# Fitting a minibinder to a bacterial hydrogenase maturation protease

A phenylalanine stands out on one face of this bacterial hydrogenase maturation protease. Its aromatic ring shares a largely helical patch with leucines, valines and a proline, with charged side chains close by. We follow a 66-residue, three-helix minibinder as it is mutated against that surface.

The target sequence: MAGILREPTCLVGVGHILRRDDGFGPWIAGAVRPGLSGTKVRVIDAEDVPENFVPVIARADCRNVVFVDAVTAEGPPGSVVFGPLADFGEVESSSTHHLALSLSGKFLEAAGKRVFLLGVVPADLGFGSGLTAAVARTATALRDLILRSAAPPSD

The starting binder: MLTKEERRERDKKDLIKHYDKFTEKYKSGKLAKGLKKQGFSDEEVENFAKKMYKIFDEVKDELWNN

All structures here are computed, and every effect on binding is an estimate that no experiment has checked.

That phenylalanine is the target's Phe107. At the start, the binder's third helix lies across it and nearby Leu103, while the first helix reaches the target's Leu99 and Glu51. The second helix and the loop after it cover the target's Pro55, Val56 and Arg59. Each candidate carries one mutation and is compared with the working design, the best sequence so far.

## Leu15Phe

Leu15Phe leaves predicted affinity about the same. In the binder's first helix, Leu15 rests against the target's Leu99 and Leu103. The phenylalanine keeps only Leu99, and the binder's Lys25 loses its hydrogen bond to the target's Asn52. The larger ring brings no evident benefit, so Leu15 stays.

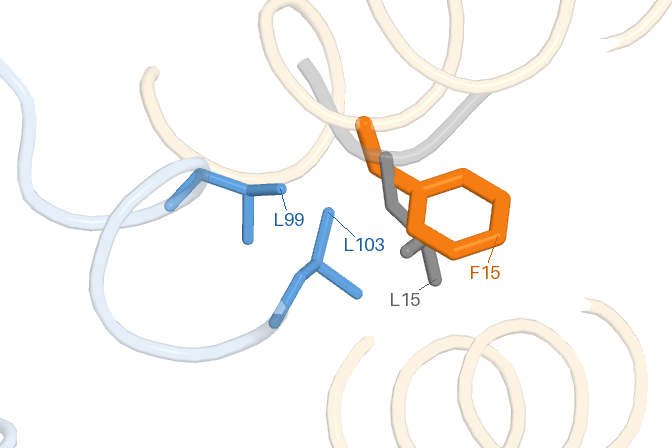
Leu15Phe beside the target's Leu99 and Leu103, with the old side chain in gray, the new one in orange and target residues in blue. Dashes in these pictures mark polar contacts in a single prediction; the description keeps to bonds found in a majority of the models.

## Phe56Met

With Phe56Met, the modelled interface improves. Both side chains reach from the third helix to the target's Leu103, so the contact changes lie elsewhere. The binder's His18 now packs against the target's Glu51, while its Leu15 leaves Leu103 and its Glu62 loses a salt bridge to the target's Lys106.

Flexible methionine may fit around Leu103 more comfortably than a rigid ring, though these mixed changes do not establish a cause. Met56 enters the working design.

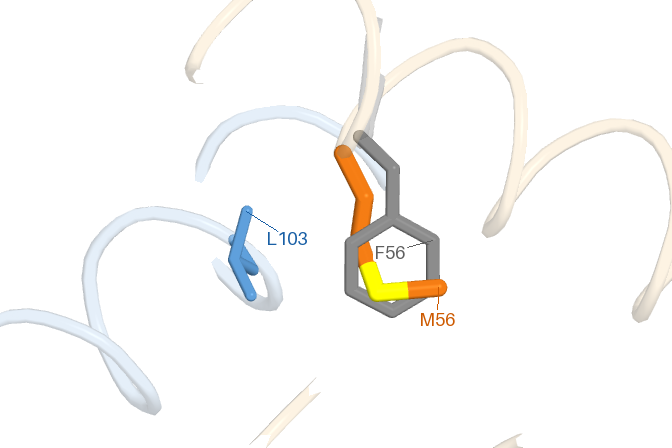
Phe56Met with the target's Leu103.

## Ile55Trp

Ile55Trp comes out far behind in the prediction. The isoleucine, in the third helix, fits against the target's Lys106 and Phe107. With tryptophan there, the binder has no reliable modelled placement, so no new contacts can be described. A plausible reading is that the bulky indole cannot fit where a compact branched side chain does.

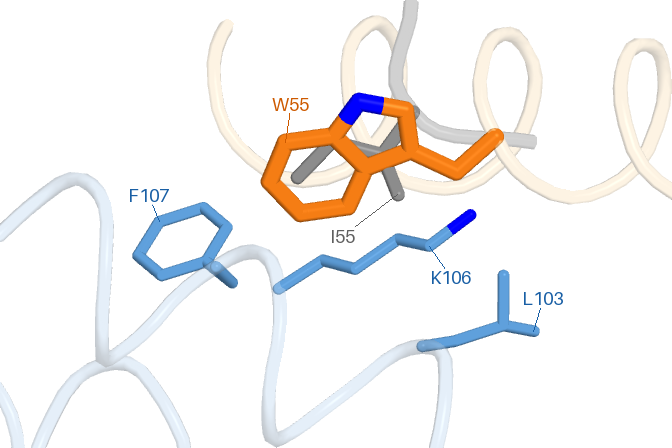
Ile55Trp with the target's Leu103, Lys106 and Phe107.

## Met52Phe

Predicted affinity is lower for Met52Phe. One turn earlier on the same helix, the methionine touches the target's Phe107. The phenylalanine keeps that contact and also reaches Glu51 and Leu103, while the binder's His18 trades the target's Glu51 for Leu99. Touching more of the target need not mean fitting it better, and the ring may be crowding its neighbours. Met52 is retained.

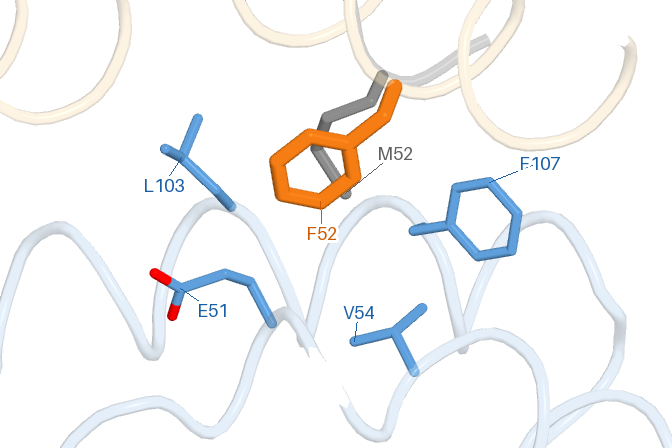
Met52Phe among the target's Glu51, Val54, Leu103 and Phe107.

## Phe48Lys

The modelled interface deteriorates sharply with Phe48Lys. From the third helix, Phe48 nestles among the target's Val54, Pro55 and Phe107, whereas the lysine variant yields no dependable binding arrangement. Putting a charge in this nonpolar setting probably costs twice: the ring's packing is lost, and the amino group would have to shed water to enter.

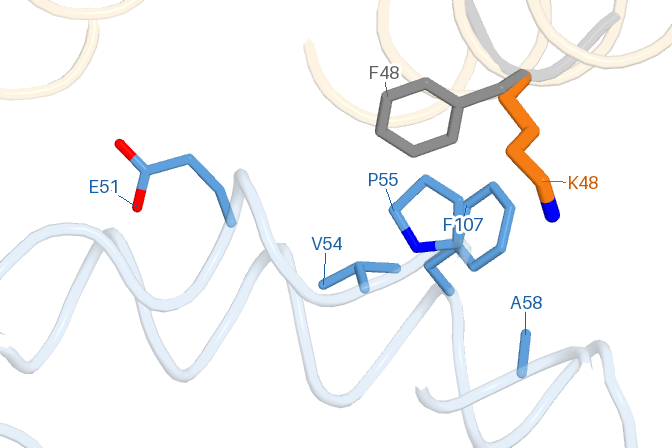
Phe48Lys laid onto the earlier design's pose, with the target's Glu51, Val54, Pro55, Ala58 and Phe107.

## Phe48Leu

Phe48Leu comes out behind in the prediction. Leucine still meets the target's Pro55 and Phe107 but misses Val54, and the binder's Phe40 loses its contact with the target's Val56. Hydrophobicity alone seems insufficient here, perhaps because the site needs the reach and flat face of an aromatic ring.

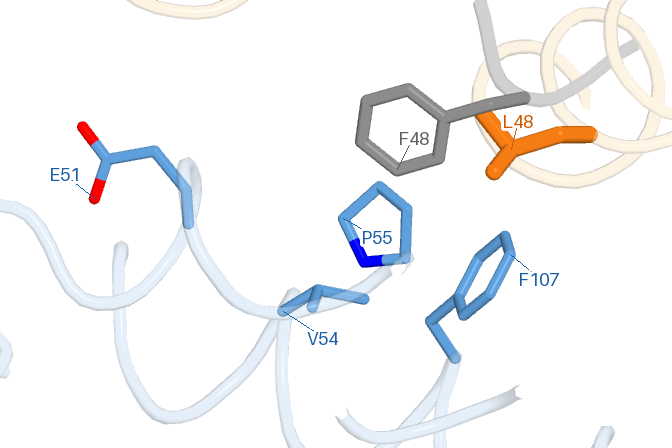
Phe48Leu with the target's Glu51, Val54, Pro55 and Phe107.

## Asp11Gly

For Asp11Gly, predicted affinity is lower. The aspartate in the first helix only grazes the target's His98 and Leu99, and glycine makes no lasting contact. So small a loss may not be the whole explanation. Glycine also tends to destabilize helices, and this one carries the binder's Asp14, Leu15 and His18 to the interface.

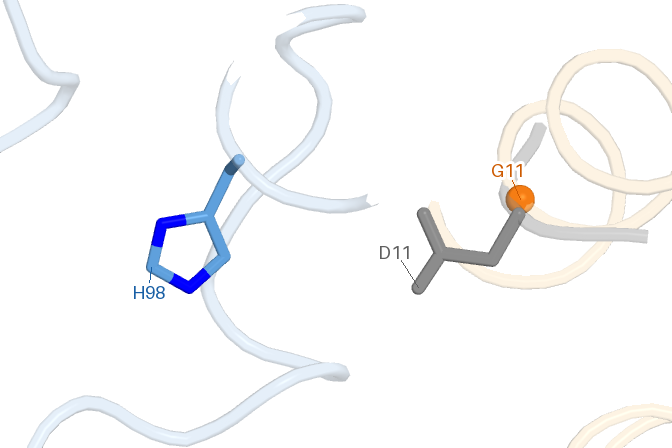
Asp11Gly near the target's His98.

## Lys17Tyr

Lys17Tyr makes the modelled interface deteriorate. Neither side chain at this first-helix position holds a steady contact with the target, but the binder's adjacent His18 comes away from the target's Leu103. The effect therefore looks indirect, possibly a small shift in how the helix sits.

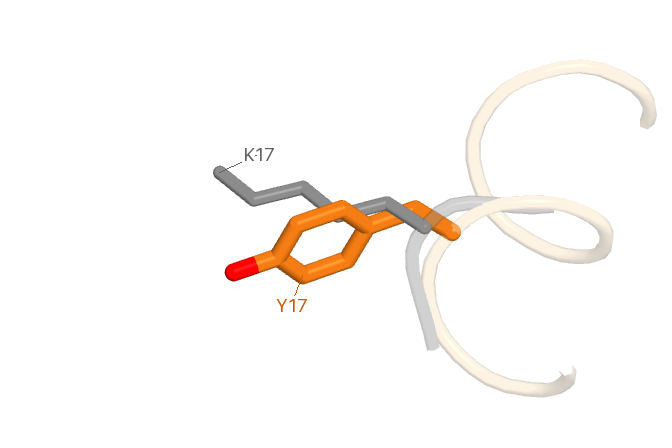
Lys17Tyr, with no target residue close enough to be drawn.

## Gln38Leu

The Gln38Leu candidate finishes behind the working design in the prediction. Gln38, in the second helix, lies against the target's Val56. Leucine might seem a natural partner for valine, yet that contact disappears and a backbone hydrogen bond to the target's Arg59 appears instead. The exchange may reflect a less favorable local position, and Gln38 stays.

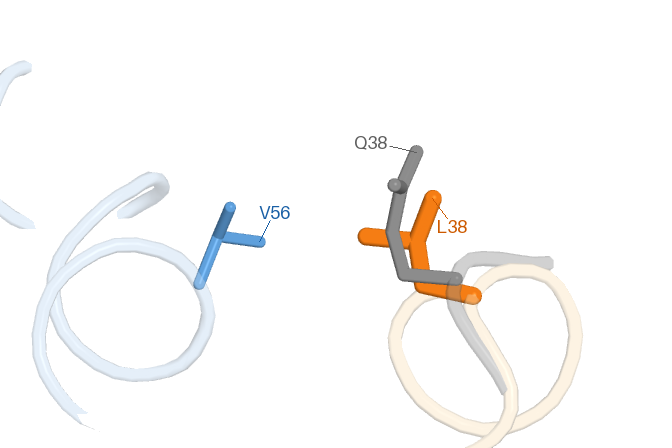
Gln38Leu beside the target's Val56.

## Lys25Tyr

Predicted affinity is lower with Lys25Tyr. The lysine reaches from the first helix to hydrogen-bond with the target's Asn52, while tyrosine merely rests against it. The mutation also removes a positive charge near the target's acidic Glu51. This polar part of the site appears to prefer a flexible, charged hydrogen-bond donor to an aromatic ring.

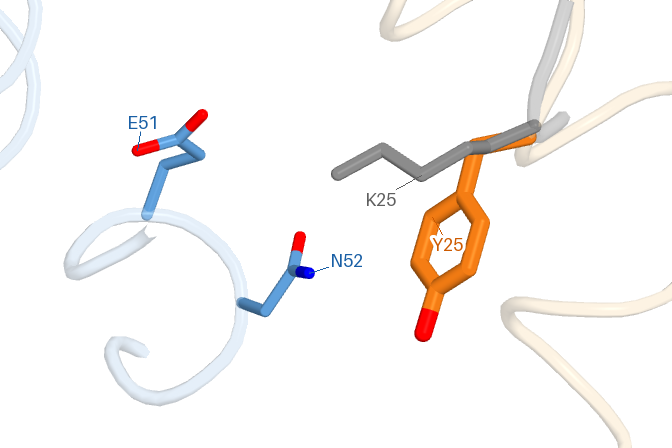
Lys25Tyr with the target's Glu51 and Asn52.

## Leu35Trp

With Leu35Trp, the modelled interface deteriorates. Leucine in the second helix covers the target's Pro55. Tryptophan does too, and adds a hydrogen bond to the backbone of Asn52. However, the binder's His18 loses the target's Glu51, Lys25 loses its bond to Asn52, and Phe48 loses Val54. The indole seems to gain its bond by disturbing several well-placed neighbours.

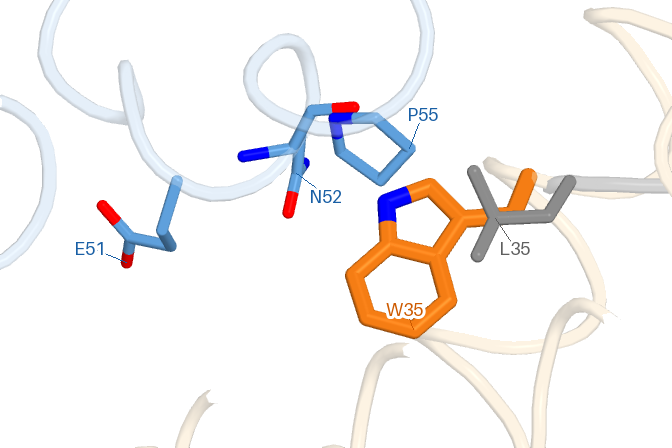
Leu35Trp with the target's Glu51, Asn52 and Pro55.

## Gln38Asp

Gln38Asp comes out about level in the prediction. Aspartate is shorter than glutamine and negatively charged, but it touches the target's Val56 as before. With no clear gain, the working design keeps glutamine.

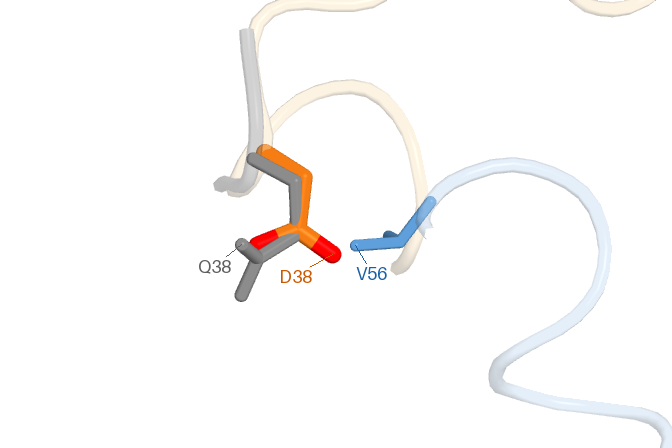
Gln38Asp beside the target's Val56.

## Lys51Leu

Lys51Leu has lower predicted affinity. Both side chains lean from the third helix onto the target's Phe107, while the binder's Gln38 loses the target's Val56 in the variant. Lysine can lay its long hydrocarbon stem on a ring and leave its charged tip in water, which may suit this spot better than leucine's short fork.

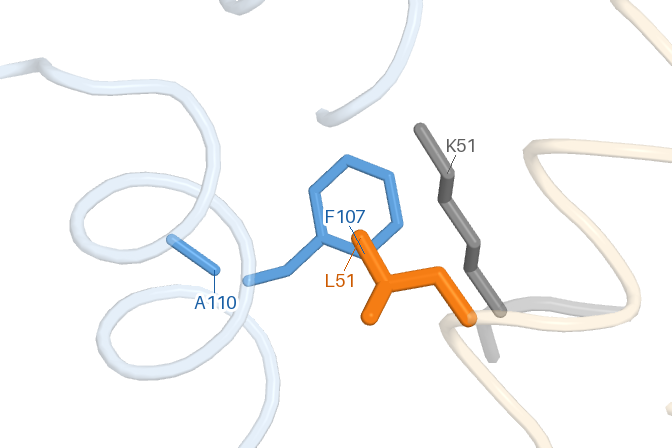
Lys51Leu with the target's Phe107 and Ala110.

## Glu62Phe

Glu62Phe falls behind in the prediction. Late in the third helix, the glutamate now only brushes the target's Lys106, and phenylalanine turns to Glu90 instead. An acidic residue is a poor partner for a hydrophobic ring, and even a loose attraction between Glu62 and Lys106 may have been worth keeping.

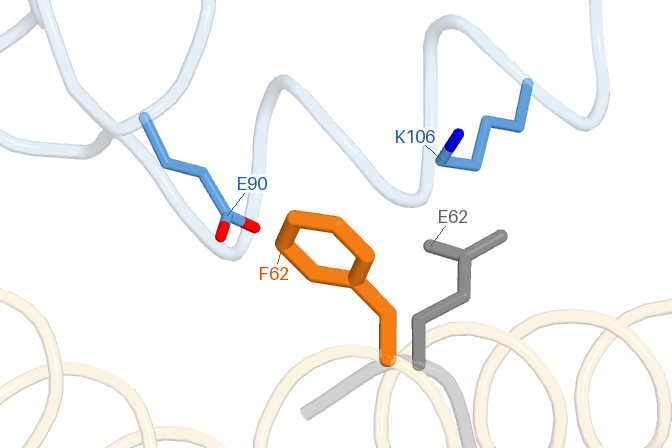
Glu62Phe with the target's Glu90 and Lys106.

## Gln38Trp

Predicted affinity is essentially unchanged by Gln38Trp. The large indole contacts the target's Val56 just as glutamine does, and it is not adopted. Glutamine, aspartate and tryptophan all keep this contact and fare alike, while leucine loses it and trails. Maintaining the local arrangement may matter more here than size or polarity.

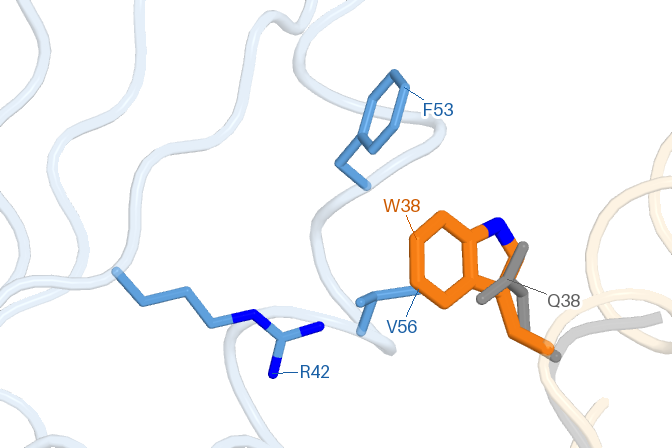
Gln38Trp with the target's Arg42, Phe53 and Val56.

## Met1Gly

Met1Gly leaves the modelled interface about as good as before. The methionine at the binder's N-terminus makes glancing contact with the target's Glu92, and glycine has no consistent partner. The terminus probably contributes little, and Met1 remains.

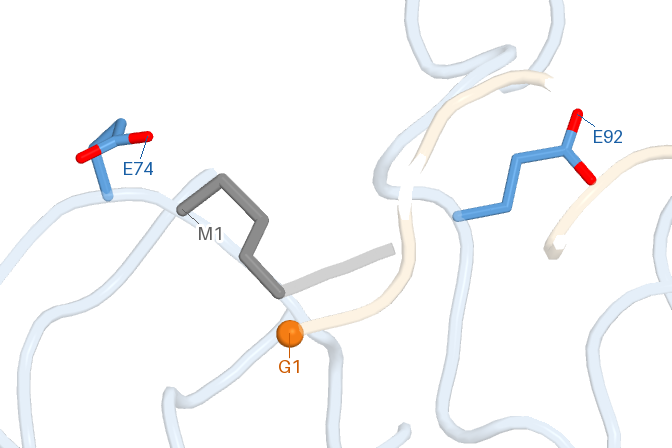
Met1Gly with the target's Glu74 and Glu92.

## Phe48Tyr

With Phe48Tyr, the modelled interface improves greatly. Tyrosine preserves the ring's packing against the target's Val54, Pro55 and Phe107 and adds a hydrogen bond to the backbone of Glu51, presumably through its hydroxyl. The binder's Met52 also gains contact with the target's Leu103.

The series at this position suggests why. Lysine and leucine both give up the ring, whereas tyrosine keeps it and adds a polar group where a partner is available. Unlike tryptophan at position 35, it makes its new bond without costing other contacts. Tyr48 joins Met56 in the working design.

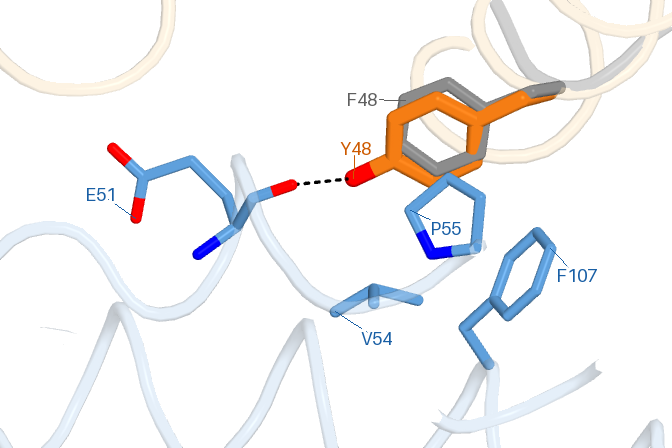
Phe48Tyr with the target's Glu51, Val54, Pro55 and Phe107.

## Gln38Asp

Repeated with Tyr48 in place, Gln38Asp again makes no appreciable difference to predicted affinity. Aspartate and glutamine both touch the target's Val56, so the position seems just as tolerant in this setting. Gln38 is kept.

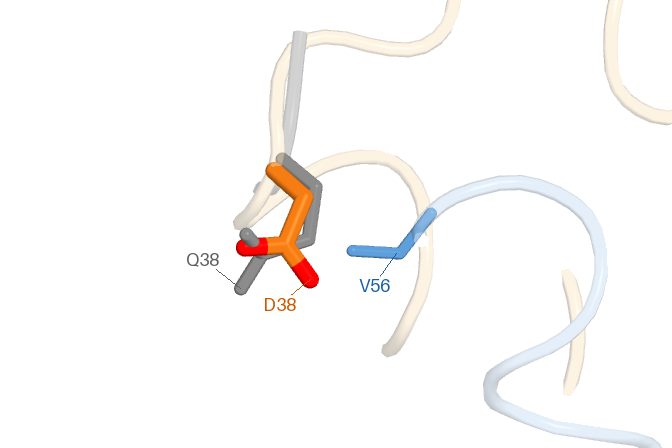
Gln38Asp next to the target's Val56.

## What the target asks of a binder

The best design carries Phe56Met and Phe48Tyr. It comes out far ahead of the starting binder in the prediction, with a confidently modelled interface.

The final sequence: MLTKEERRERDKKDLIKHYDKFTEKYKSGKLAKGLKKQGFSDEEVENYAKKMYKIMDEVKDELWNN

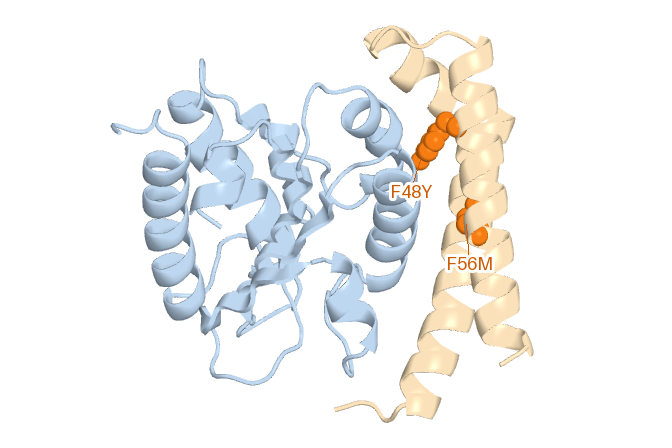
The whole final complex, with the target in pale blue, the binder in pale orange and the side chains that differ from the start as orange spheres.

The predictions favor a binder whose third helix carries the core of the interface. Position 48 does best with tyrosine, whose ring meets the target's Val54, Pro55 and Phe107 while it hydrogen-bonds to the Glu51 backbone. Around the target's Leu103 and Phe107, flexible methionines at binder positions 52 and 56 are preferred to phenylalanines, and isoleucine at 55 is strongly preferred to tryptophan. The binder's Leu35 and Phe40 extend the nonpolar cover over the target's Pro55.

Around that core, the models favor keeping charged side chains. The binder's Lys25 pairs with the target's Glu51 and Asn52, Lys51 lies against Phe107, and Glu62 sits near Lys106. The binder's Glu44 forms a salt bridge with the target's Arg59, though no candidate tests its value. Positions 1, 15 and 38 allow some variation, with leucine at 38 an exception.

The predictions argue against losing the ring at 48, adding bulk at 35, 52 or 55, placing glycine at 11, and replacing the charged residues at 17, 25, 51 or 62 with more hydrophobic ones. On this surface, a new contact looks most valuable when the packing around it stays intact.